# Mutating a nanobody against a helix-turn-helix domain

The starting design was a 126-residue nanobody with no confidently predicted pose on its target, a helix-turn-helix type 3 domain protein from Candidatus Magnetomorum sp. HK-1. All binding outcomes here came from assessing the interfaces of predicted structures, so neither structures nor outcomes were measured.

Target sequence: MTSAQIQYELKRKGVSQKDIAKRCDVSATTISKVINHSMISHRIMKAIANAIDKDYKSVFSDYYENSV

Starting nanobody: QVQLQESGGGLVQAGGSLRLSCAASERTDDFAALGWFRQGPGKEREFAAAIITIGDRTYYADSVKGRFTISRDNDKNTVYLQMNSLKPDDTAVYYCAAADMYYRGRPPSVEDFDYWGQGTQVTVSS

Folding the sequences together gives this model.
């Protein structure tokens, strides 16, 4: 999924990036960087995917299409 | 708590080989990056090698490139450093390190790694 698609799905689920940041004990900026594909974190990727009820390898498939 | 434990260090003659192992308390896929750093006598801790757990892309310091190979076995929670063609300048304490997060587009540095082992001594004699 693109950054825009992830942000749309989070909005649909009523989950803010701040909610995910608190859950993961990181800054909201860190969540934004993972959503924008500029930072890799399996823990945060899983938290984002769970918030939108999807598998994290499906949400971040671009990392796995070329490398998995 | 994340724990890292190095093994495989020792004394080796120049031109020899060693394989370092690092046992992690969690699966290696749970980290964004795994790496090896080293600190020689009177020197600062320096980057040697890293592996990014998505796609297994590897990075090496110029001083070890072509001689050292980083790898991992996720099923054994282990990261390895195969060290070939060892030189006296490779004498150092070698540290295993792991990072929860990895910034794409910049070289690995000591500040990027969150968890560290206690170190294993490698001594290369002439």
């Amino acid at each position: 999924m693109t950054s825009a698609q992830i942000q749309y799905e989070l909005k649909r689920k009523g989950v803010s990036q701040k909610d995910i940041a608190k859950r993961c004990d990181v800054s909201a900026t860190t969540i934004s960087k993972v959503i924008n594909h500029s930072m890799i974190s399996h823990r945060i990727m899983k938290a984002i995917a769970n918030a939108i009820d999807k598998d994290y390898k499906s949400v971040f498939s671009d990392y796995y299409e070329n490398s998995v | 708590q994340v724990q890292l434990q190095e093994s495989g260090g020792g004394l080796v003659q120049a031109g020899g080989s060693l394989r370092l192992s690092c046992a992690a308390s969690e699966r290696t896929d749970d980290f964004a990056a795994l790496g090896w750093f080293r600190q020689g006598p009177g020197k600062e801790r320096e980057f040697a090698a890293a592996i990014i757990t998505i796609g297994d892309r590897t990075y090496y310091a110029d001083s070890v490139k072509g001689r050292f190979t980083i790898s991992r076995d996720n099923d054994k929670n282990t990261v390895y450093l195969q060290m070939n063609s060892l030189k006296p300048d490779d004498t150092a304490v070698y540290y295993c390190a792991a990072a929860d997060m990895y910034y794409r587009g910049r070289p690995p540095s000591v500040e990027d790694f969150d968890y560290w082992g206690q170190g294993t001594q490698v001594t290369v004699s002439s």

Residues are numbered sequentially along each chain, not by an antibody scheme. Each design was made from, and compared with, the best one so far, called the parent.

## I54S/G55E/M101Y

The first design made CDR2 more polar at Ile54 and Gly55 and put a ring in place of Met101 in CDR3. None of these had contacts that could be assigned. The combination was predicted to impair binding, and the pose remained uncertain.

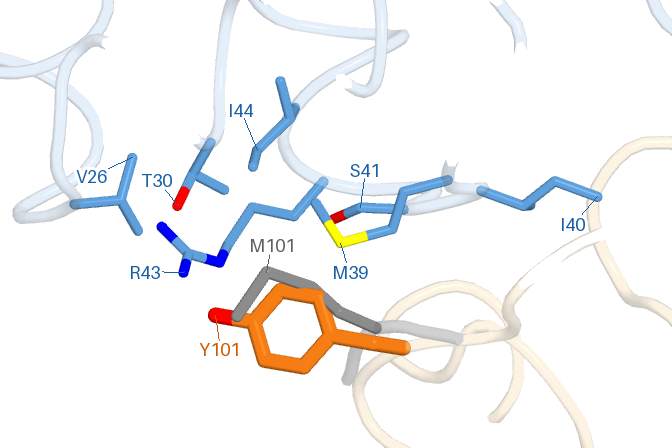
M101Y near target Met39, Ser41 and Ile44, with the old side chain gray, the new one orange and target residues blue. These views use one predicted model apiece and draw its polar contacts as dashes; a bond that most other predictions lack is treated as absent in the text.

## D29L/A32G/R104D

These mutations removed a charge and a methyl group from CDR1 and reversed a charge in CDR3, still with no known partners. They were computed to be unfavorable. No reliable pose emerged to show why.

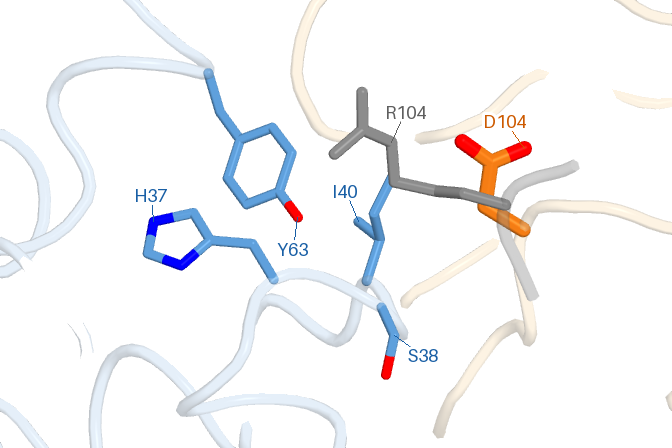
R104D with target His37, Ser38, Ile40 and Tyr63.

## I54E

Here the hydrophobic Ile54, still unplaced on the target, became glutamate. This alone was expected to reduce affinity. A carboxylate is costly to bury, but without a trustworthy pose that explanation was only a guess.

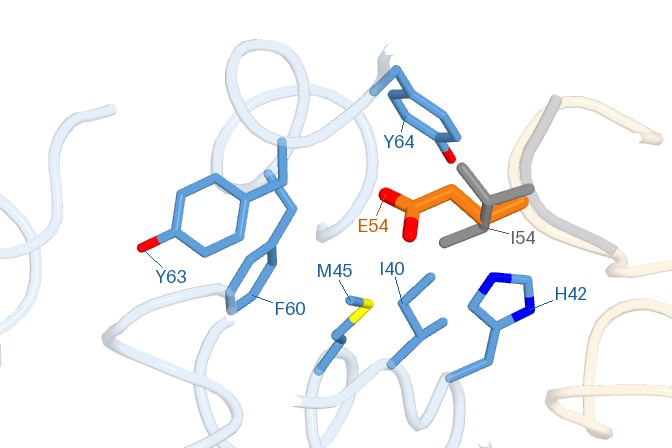
I54E with target Ile40, Met45, Phe60 and Tyr64.

## A32D/Y102F/Y103K

CDR1 gained an acid, while the neighboring CDR3 tyrosines, whose partners were unknown, became phenylalanine and lysine. Binding was predicted to be impaired. The model again failed to settle, and no single mutation could be blamed.

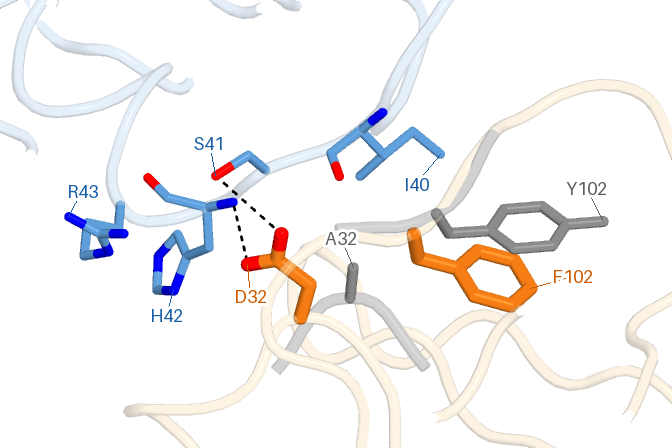
A32D and Y102F with target Ile40, Ser41, His42 and Arg43.

## M101E/Y102W/E111D

This design added an acid to CDR3, enlarged a ring and shortened another acid, all at positions without established contacts. The set was computed to be unfavorable and left the nanobody without a dependable pose.

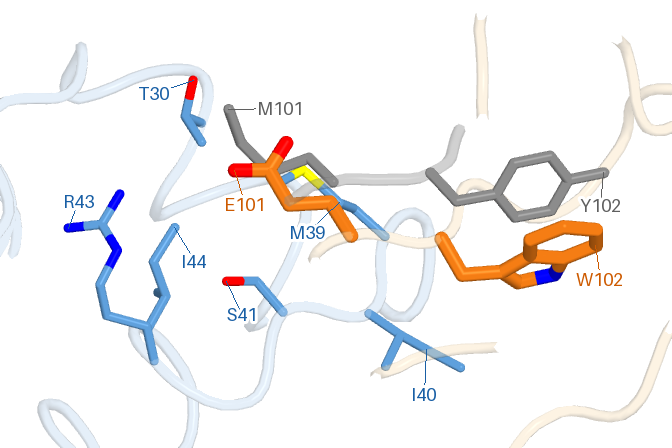
M101E and Y102W with target Met39, Ile40, Ser41 and Arg43.

## Y103E

Tyr103 in CDR3, which had no assignable partner, was replaced by glutamate. The mutation was predicted to improve binding, and this design became the parent. A credible pose appeared, with Glu103 packed against target Met39. The nearby target Lys33 may have suited an acid, although no salt bridge was evident in this model.

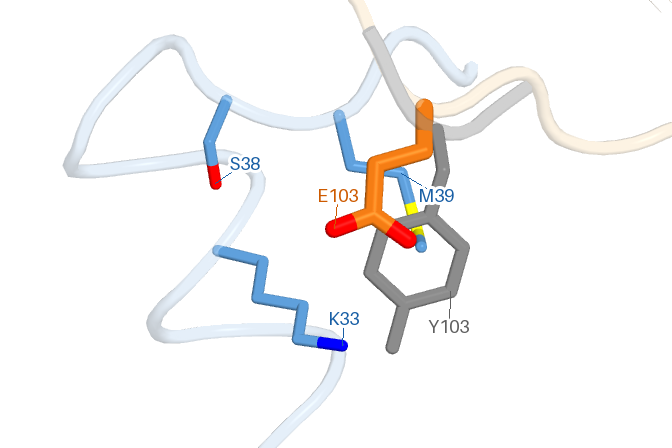
Y103E with target Lys33, Ser38 and Met39.

## G55N

Gly55 in CDR2, which made no consistent target contact, became asparagine. Affinity was expected to stay about the same, so the parent was kept. Asn55 only grazed target Ser67, and the backbone of binder Phe31 lost its hydrogen bond to target His42. The added amide apparently found little to do.

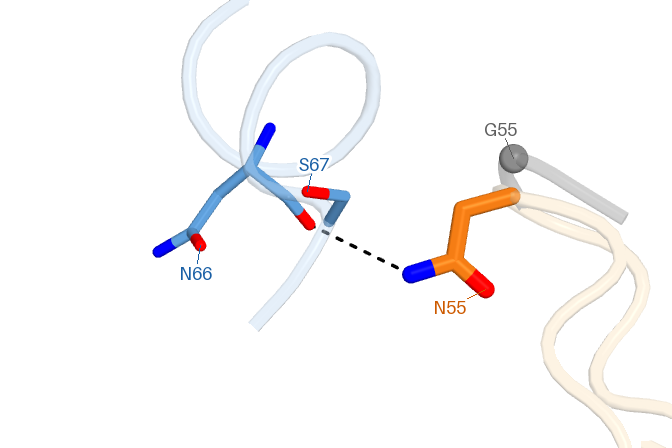
G55N with target Asn66 and Ser67.

## D30S/A33I/R104W

In CDR1, Asp30 had formed a salt bridge with target Lys46, while Ala33 had no lasting contact. In CDR3, Arg104 had packed against target Ser38 and Ile40 and hydrogen-bonded to the backbones of target His37 and Ser38. Replacing all three was computed to be favorable, giving a new parent.

Trp104 kept the backbone bond to target Ser38 and packed against target Tyr64, while Ser30 and Ile33 made no sustained contact. Binder Asp29 gained a salt bridge to target Lys57. Binder Ile52 picked up target Ile40 and Tyr64, as binder Ile54 left target Ile40 and Tyr63. An aromatic residue plausibly suited this hydrophobic patch, but the credit could not be divided among the mutations.

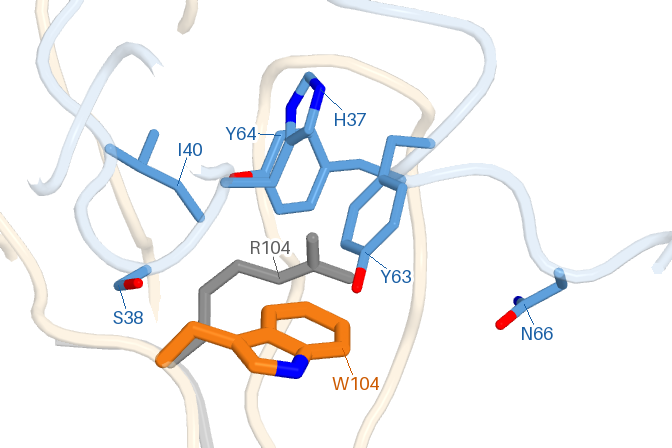
R104W with target Ser38, Ile40, Tyr63 and Tyr64.

## Y102S

Tyr102, whose backbone hydrogen-bonded to that of target Ile40, was cut down to serine. This was predicted to impair binding severely.

The backbone bond survived, but contacts shifted elsewhere. Binder Asp29 lost target Lys57, binder Ile52 lost target Tyr64, and binder Ile54 traded target Phe60 for Ile40 and Tyr63. Binder Trp104 also reached target Ile40. The ring may have braced the loops, a role that target contacts alone would not reveal.

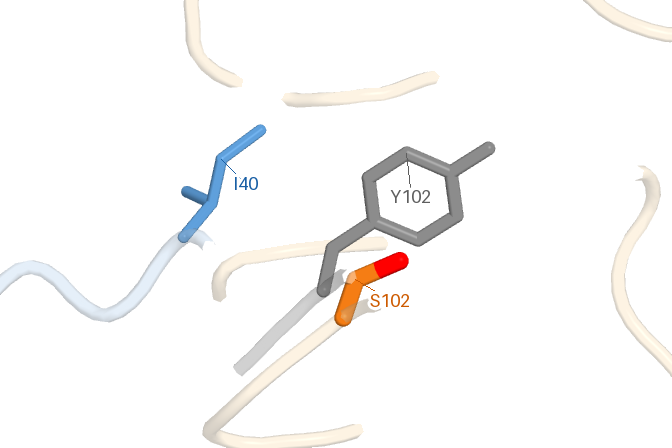
Y102S with target Ile40.

## I33S/E103Y/W104R

Ile33 had no regular partner, but in this parent Glu103 packed against target Lys33 and Met39 and formed a salt bridge with the lysine. Trp104 contacted target Ser38 and Tyr64. Putting serine at 33 and restoring the original residues at 103 and 104 was expected to reduce affinity greatly. The pose became unreliable again, perhaps because much of the earlier gain had been undone at once.

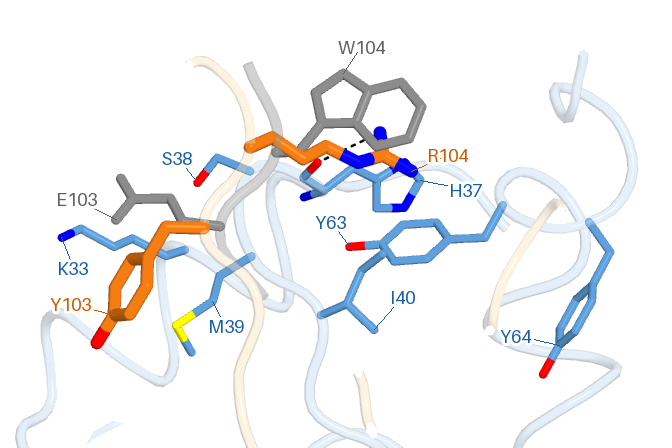
W104R and E103Y with target Lys33, Ser38, Met39 and Tyr64.

## T58S

Thr58 in CDR2 had hydrogen-bonded to target Asn66 through both backbone and side chain. Removing its methyl group was computed to be roughly neutral, and the parent stayed. Ser58 held no stable contact and binder Arg57 let go of target Tyr64, while binder Ile54 gained target Ile40. These bonds near the target's C-terminus therefore seemed to matter little, or to be easily offset.

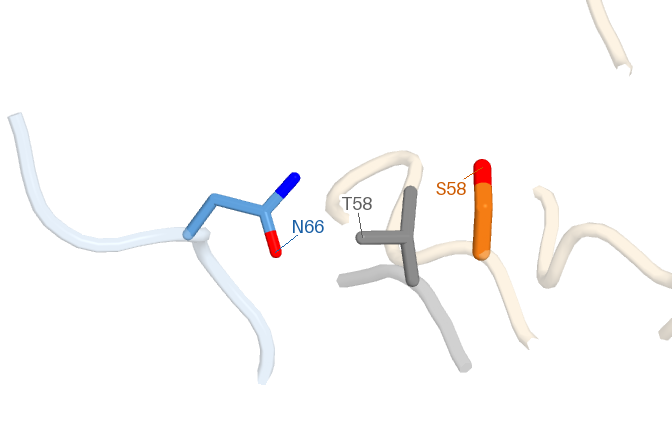
T58S with target Asn66.

## A32L/G55P/Y102W

Ala32 had packed against target Ile40, Gly55 had brushed target Ser61 and Tyr64 through Asn66, and Tyr102 had bonded to the backbone of target Ile40. Enlarging all three was computed to be strongly unfavorable. No convincing pose remained. Crowding around target Ile40 or proline's restriction of the CDR2 backbone could each have been responsible.

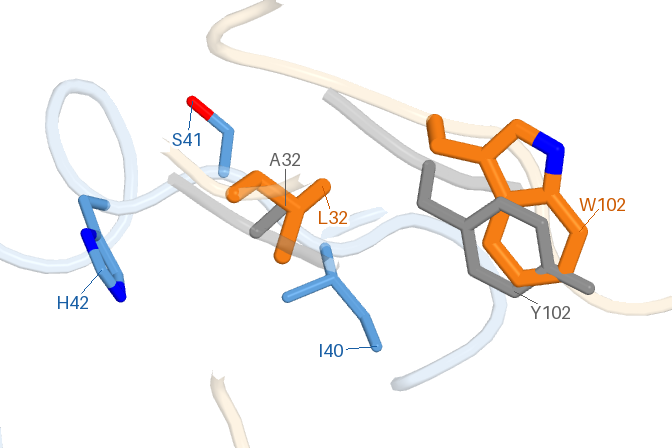
A32L and Y102W with target Ile40, Ser41 and His42.

## W104Y

Trp104, bonded to the backbone of target Ser38 and packed against target Tyr64, became tyrosine. The change was expected to enhance affinity and was carried forward.

Tyr104 retained the backbone bond and packed against target Ser38, Ile40, Tyr63 and Tyr64. Binder Arg57 gained a hydrogen bond to the backbone of target Glu65, while binder Glu103 lost its salt bridge to target Lys33. The smaller ring probably fitted this patch better, combining the target Ile40 contact that arginine had made with the aromatic packing of tryptophan.

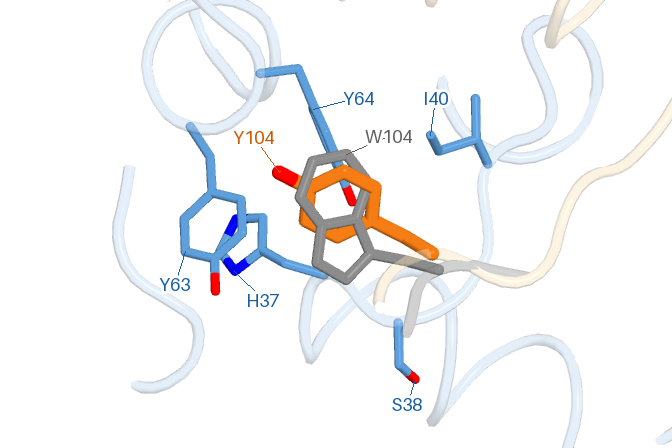
W104Y with target Ser38, Ile40, Tyr63 and Tyr64.

## Y102F

This mutation removed only the hydroxyl of Tyr102, whose backbone still paired with target Ile40. Predicted binding was essentially unchanged, and tyrosine was retained. Phe102 made the same backbone bond. Together with the serine result, this suggested that the ring mattered and the hydroxyl did not.

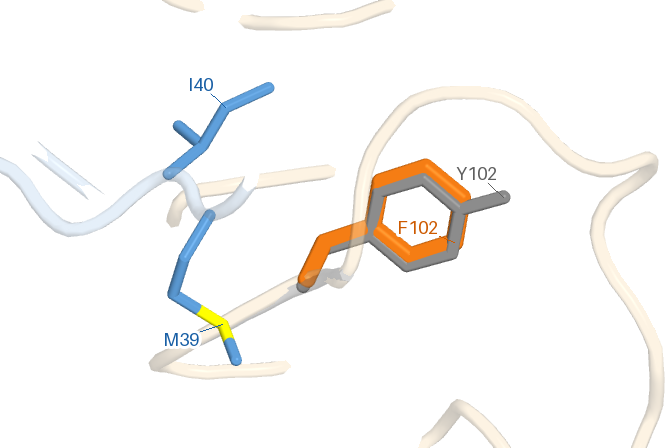
Y102F with target Met39 and Ile40.

## G55H/R57A/Y102N

Gly55 had lightly touched the target's C-terminal stretch. Arg57 had bonded to the backbones of target Tyr64 and Glu65 and packed against the latter, and Tyr102 had paired with target Ile40. The triple mutation was predicted to impair binding sharply.

His55 packed against target Tyr64 and Asn102 kept the backbone bond, but Ala57 lost touch with the target. Binder Ile52 lost target Ile40 and Tyr64, and binder Ile54 lost target Tyr56. Removing the ring at 102 may again have been costly, though the CDR2 mutations could also have contributed.

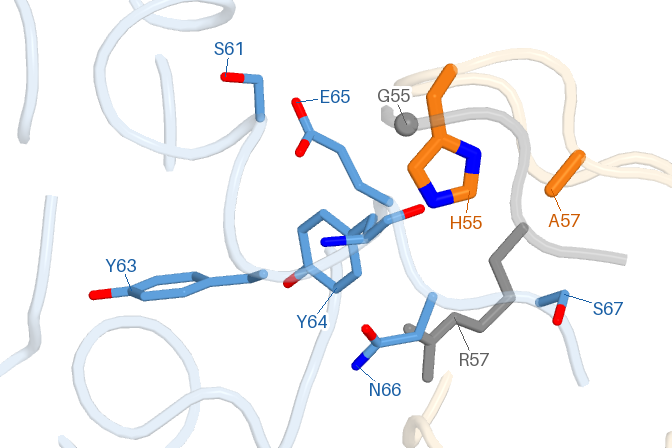
R57A and G55H with target Ser61, Tyr64, Glu65 and Asn66.

## I54L/M101Y/E103Y

Ile54 had nestled among target His42, Met45, Tyr56, Lys57, Phe60, Ser61 and Tyr64, all helical residues. Met101 had rested on target Ser41, and Glu103 on target Met39. Swapping in leucine and two tyrosines was expected to reduce affinity substantially.

Tyr101 packed against target Met39, Ser41 and Ile44 and hydrogen-bonded to target Arg43, while Tyr103 engaged target Lys33 and Met39. However, Leu54 missed target Tyr56, Lys57 and Phe60, binder Ile52 left target Tyr64, and binder Arg57 loosened its hold. The new CDR3 contacts apparently could not offset a poorly seated CDR2.

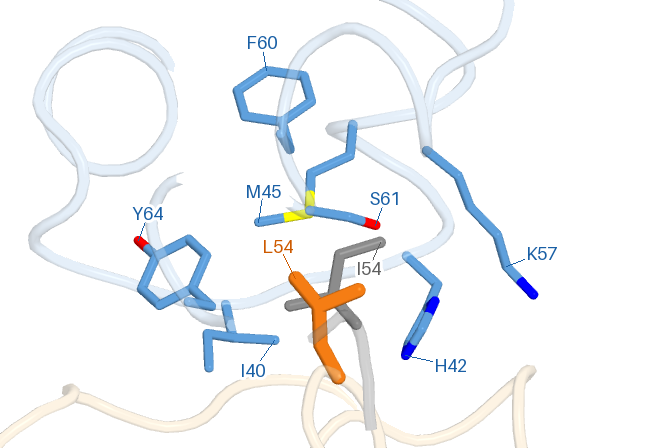
I54L with target His42, Met45, Phe60 and Tyr64.

## E103Y

Glu103, packed against target Met39, was now returned to tyrosine on its own. The effect was computed to be about neutral, leaving the parent in place.

Tyr103 hydrogen-bonded to target Lys33 and packed against it and Met39, while binder Met101 lost target Ser41. Glutamate's early advantage thus seemed to depend on the surrounding sequence. This also pointed to I54L, M101Y or an interaction among the mutations as the source of the preceding loss.

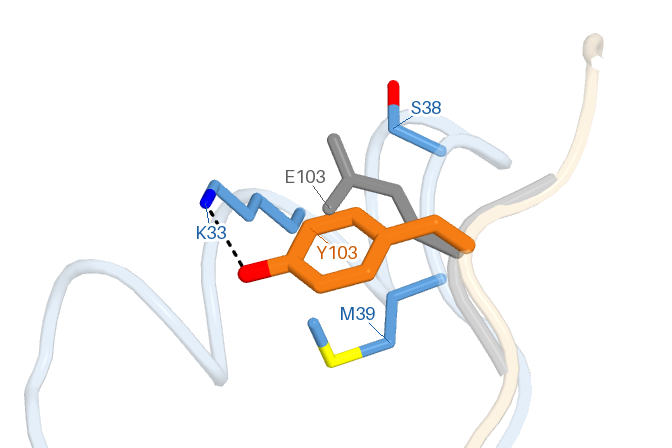
E103Y with target Lys33, Ser38 and Met39.

## I52L/I54M/R57Y

All three mutations fell in CDR2. Ile52 had packed against target Ile40 and Tyr64, Ile54 had filled the helical pocket, and Arg57 had held target Tyr64 and Glu65. Together they were computed to be highly unfavorable.

Leu52 only skimmed target Ile40, and Tyr57 found no consistent partner. Met54 touched target Ile40, His42, Met45 and Tyr64 but missed Tyr56, Lys57, Phe60 and Ser61. Binder Asp29 lost target His42 packing and its Lys57 salt bridge, and binder Thr58 lost its backbone bond to target Asn66, although binder Glu103 regained target Lys33. Side-chain shape, beyond hydrophobicity alone, probably mattered here.

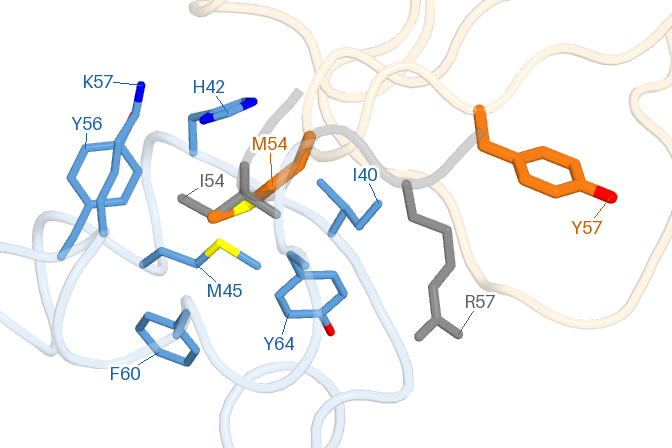
I54M and R57Y with target His42, Met45, Phe60 and Tyr64.

## G55H/M101W/Y102E

Gly55 had made only glancing contacts, Met101 had packed against target Ser41, and Tyr102 had paired with target Ile40. Adding bulk at 55 and 101 and an acid at 102 was predicted to impair binding heavily. The pose could no longer be trusted. The result fitted a need for the ring at 102 but did not isolate it.

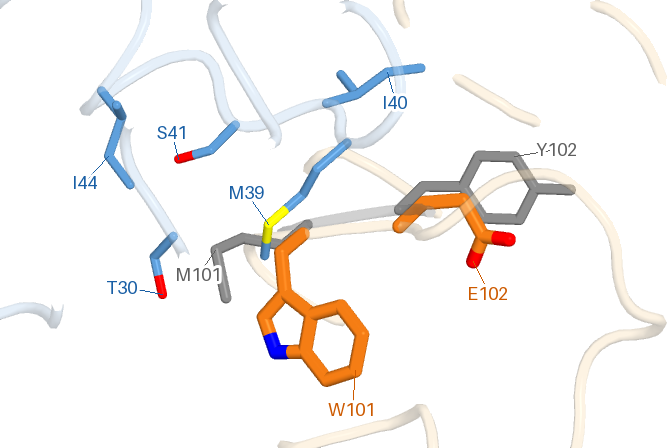
M101W and Y102E with target Met39, Ile40, Ser41 and Ile44.

## The best design

The best design came from W104Y and differed from the start by D30S/A33I/Y103E/R104Y. It was predicted to bind far better than the starting nanobody, with moderate confidence in the modelled interface.

Its sequence: QVQLQESGGGLVQAGGSLRLSCAASERTDSFAILGWFRQGPGKEREFAAAIITIGDRTYYADSVKGRFTISRDNDKNTVYLQMNSLKPDDTAVYYCAAADMYEYGRPPSVEDFDYWGQGTQVTVSS

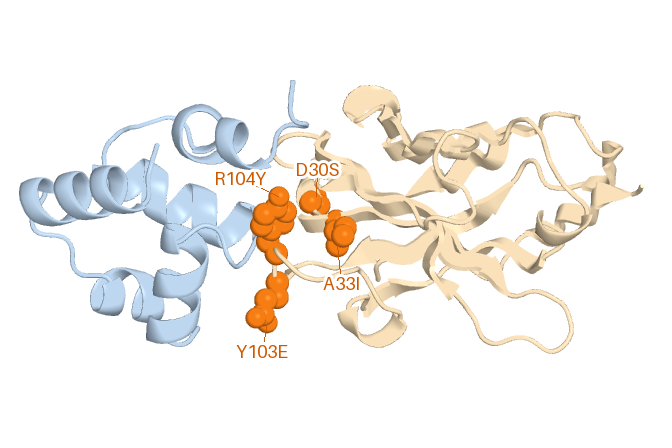
The whole complex, with the target pale blue, the binder pale orange and side chains that differ from the start as orange spheres.

## What this target wants from a binder

The predictions favored a binder that paired with the target's Ser38 to Ile40 loop and packed against the adjoining helices. In CDR3, binder positions 102 and 104 supplied the backbone bonds. Position 102 did best with tyrosine or phenylalanine. At 104, tyrosine was preferred to tryptophan for the patch formed by target Ile40, Tyr63 and Tyr64. Position 103 accepted glutamate or tyrosine once the rest of the interface was established.

In CDR2, the models favored keeping Ile54 in the pocket around target Met45 and Phe60, Ile52 against target Ile40 and Tyr64, and Arg57 along the target backbone, though these were mostly tested in combination. In CDR1, Asp29 paired with target Lys57, and the small Ala32 lay against target Ile40.

The predictions argued against small or charged residues at binder position 102, polar replacements for Ile54, reshaping several CDR2 side chains together, and adding bulk at several interface positions at once. New hydrogen bonds did not reliably improve predicted binding, whereas every large loss with an interpretable pose came with disturbed packing at binder positions 52 and 54.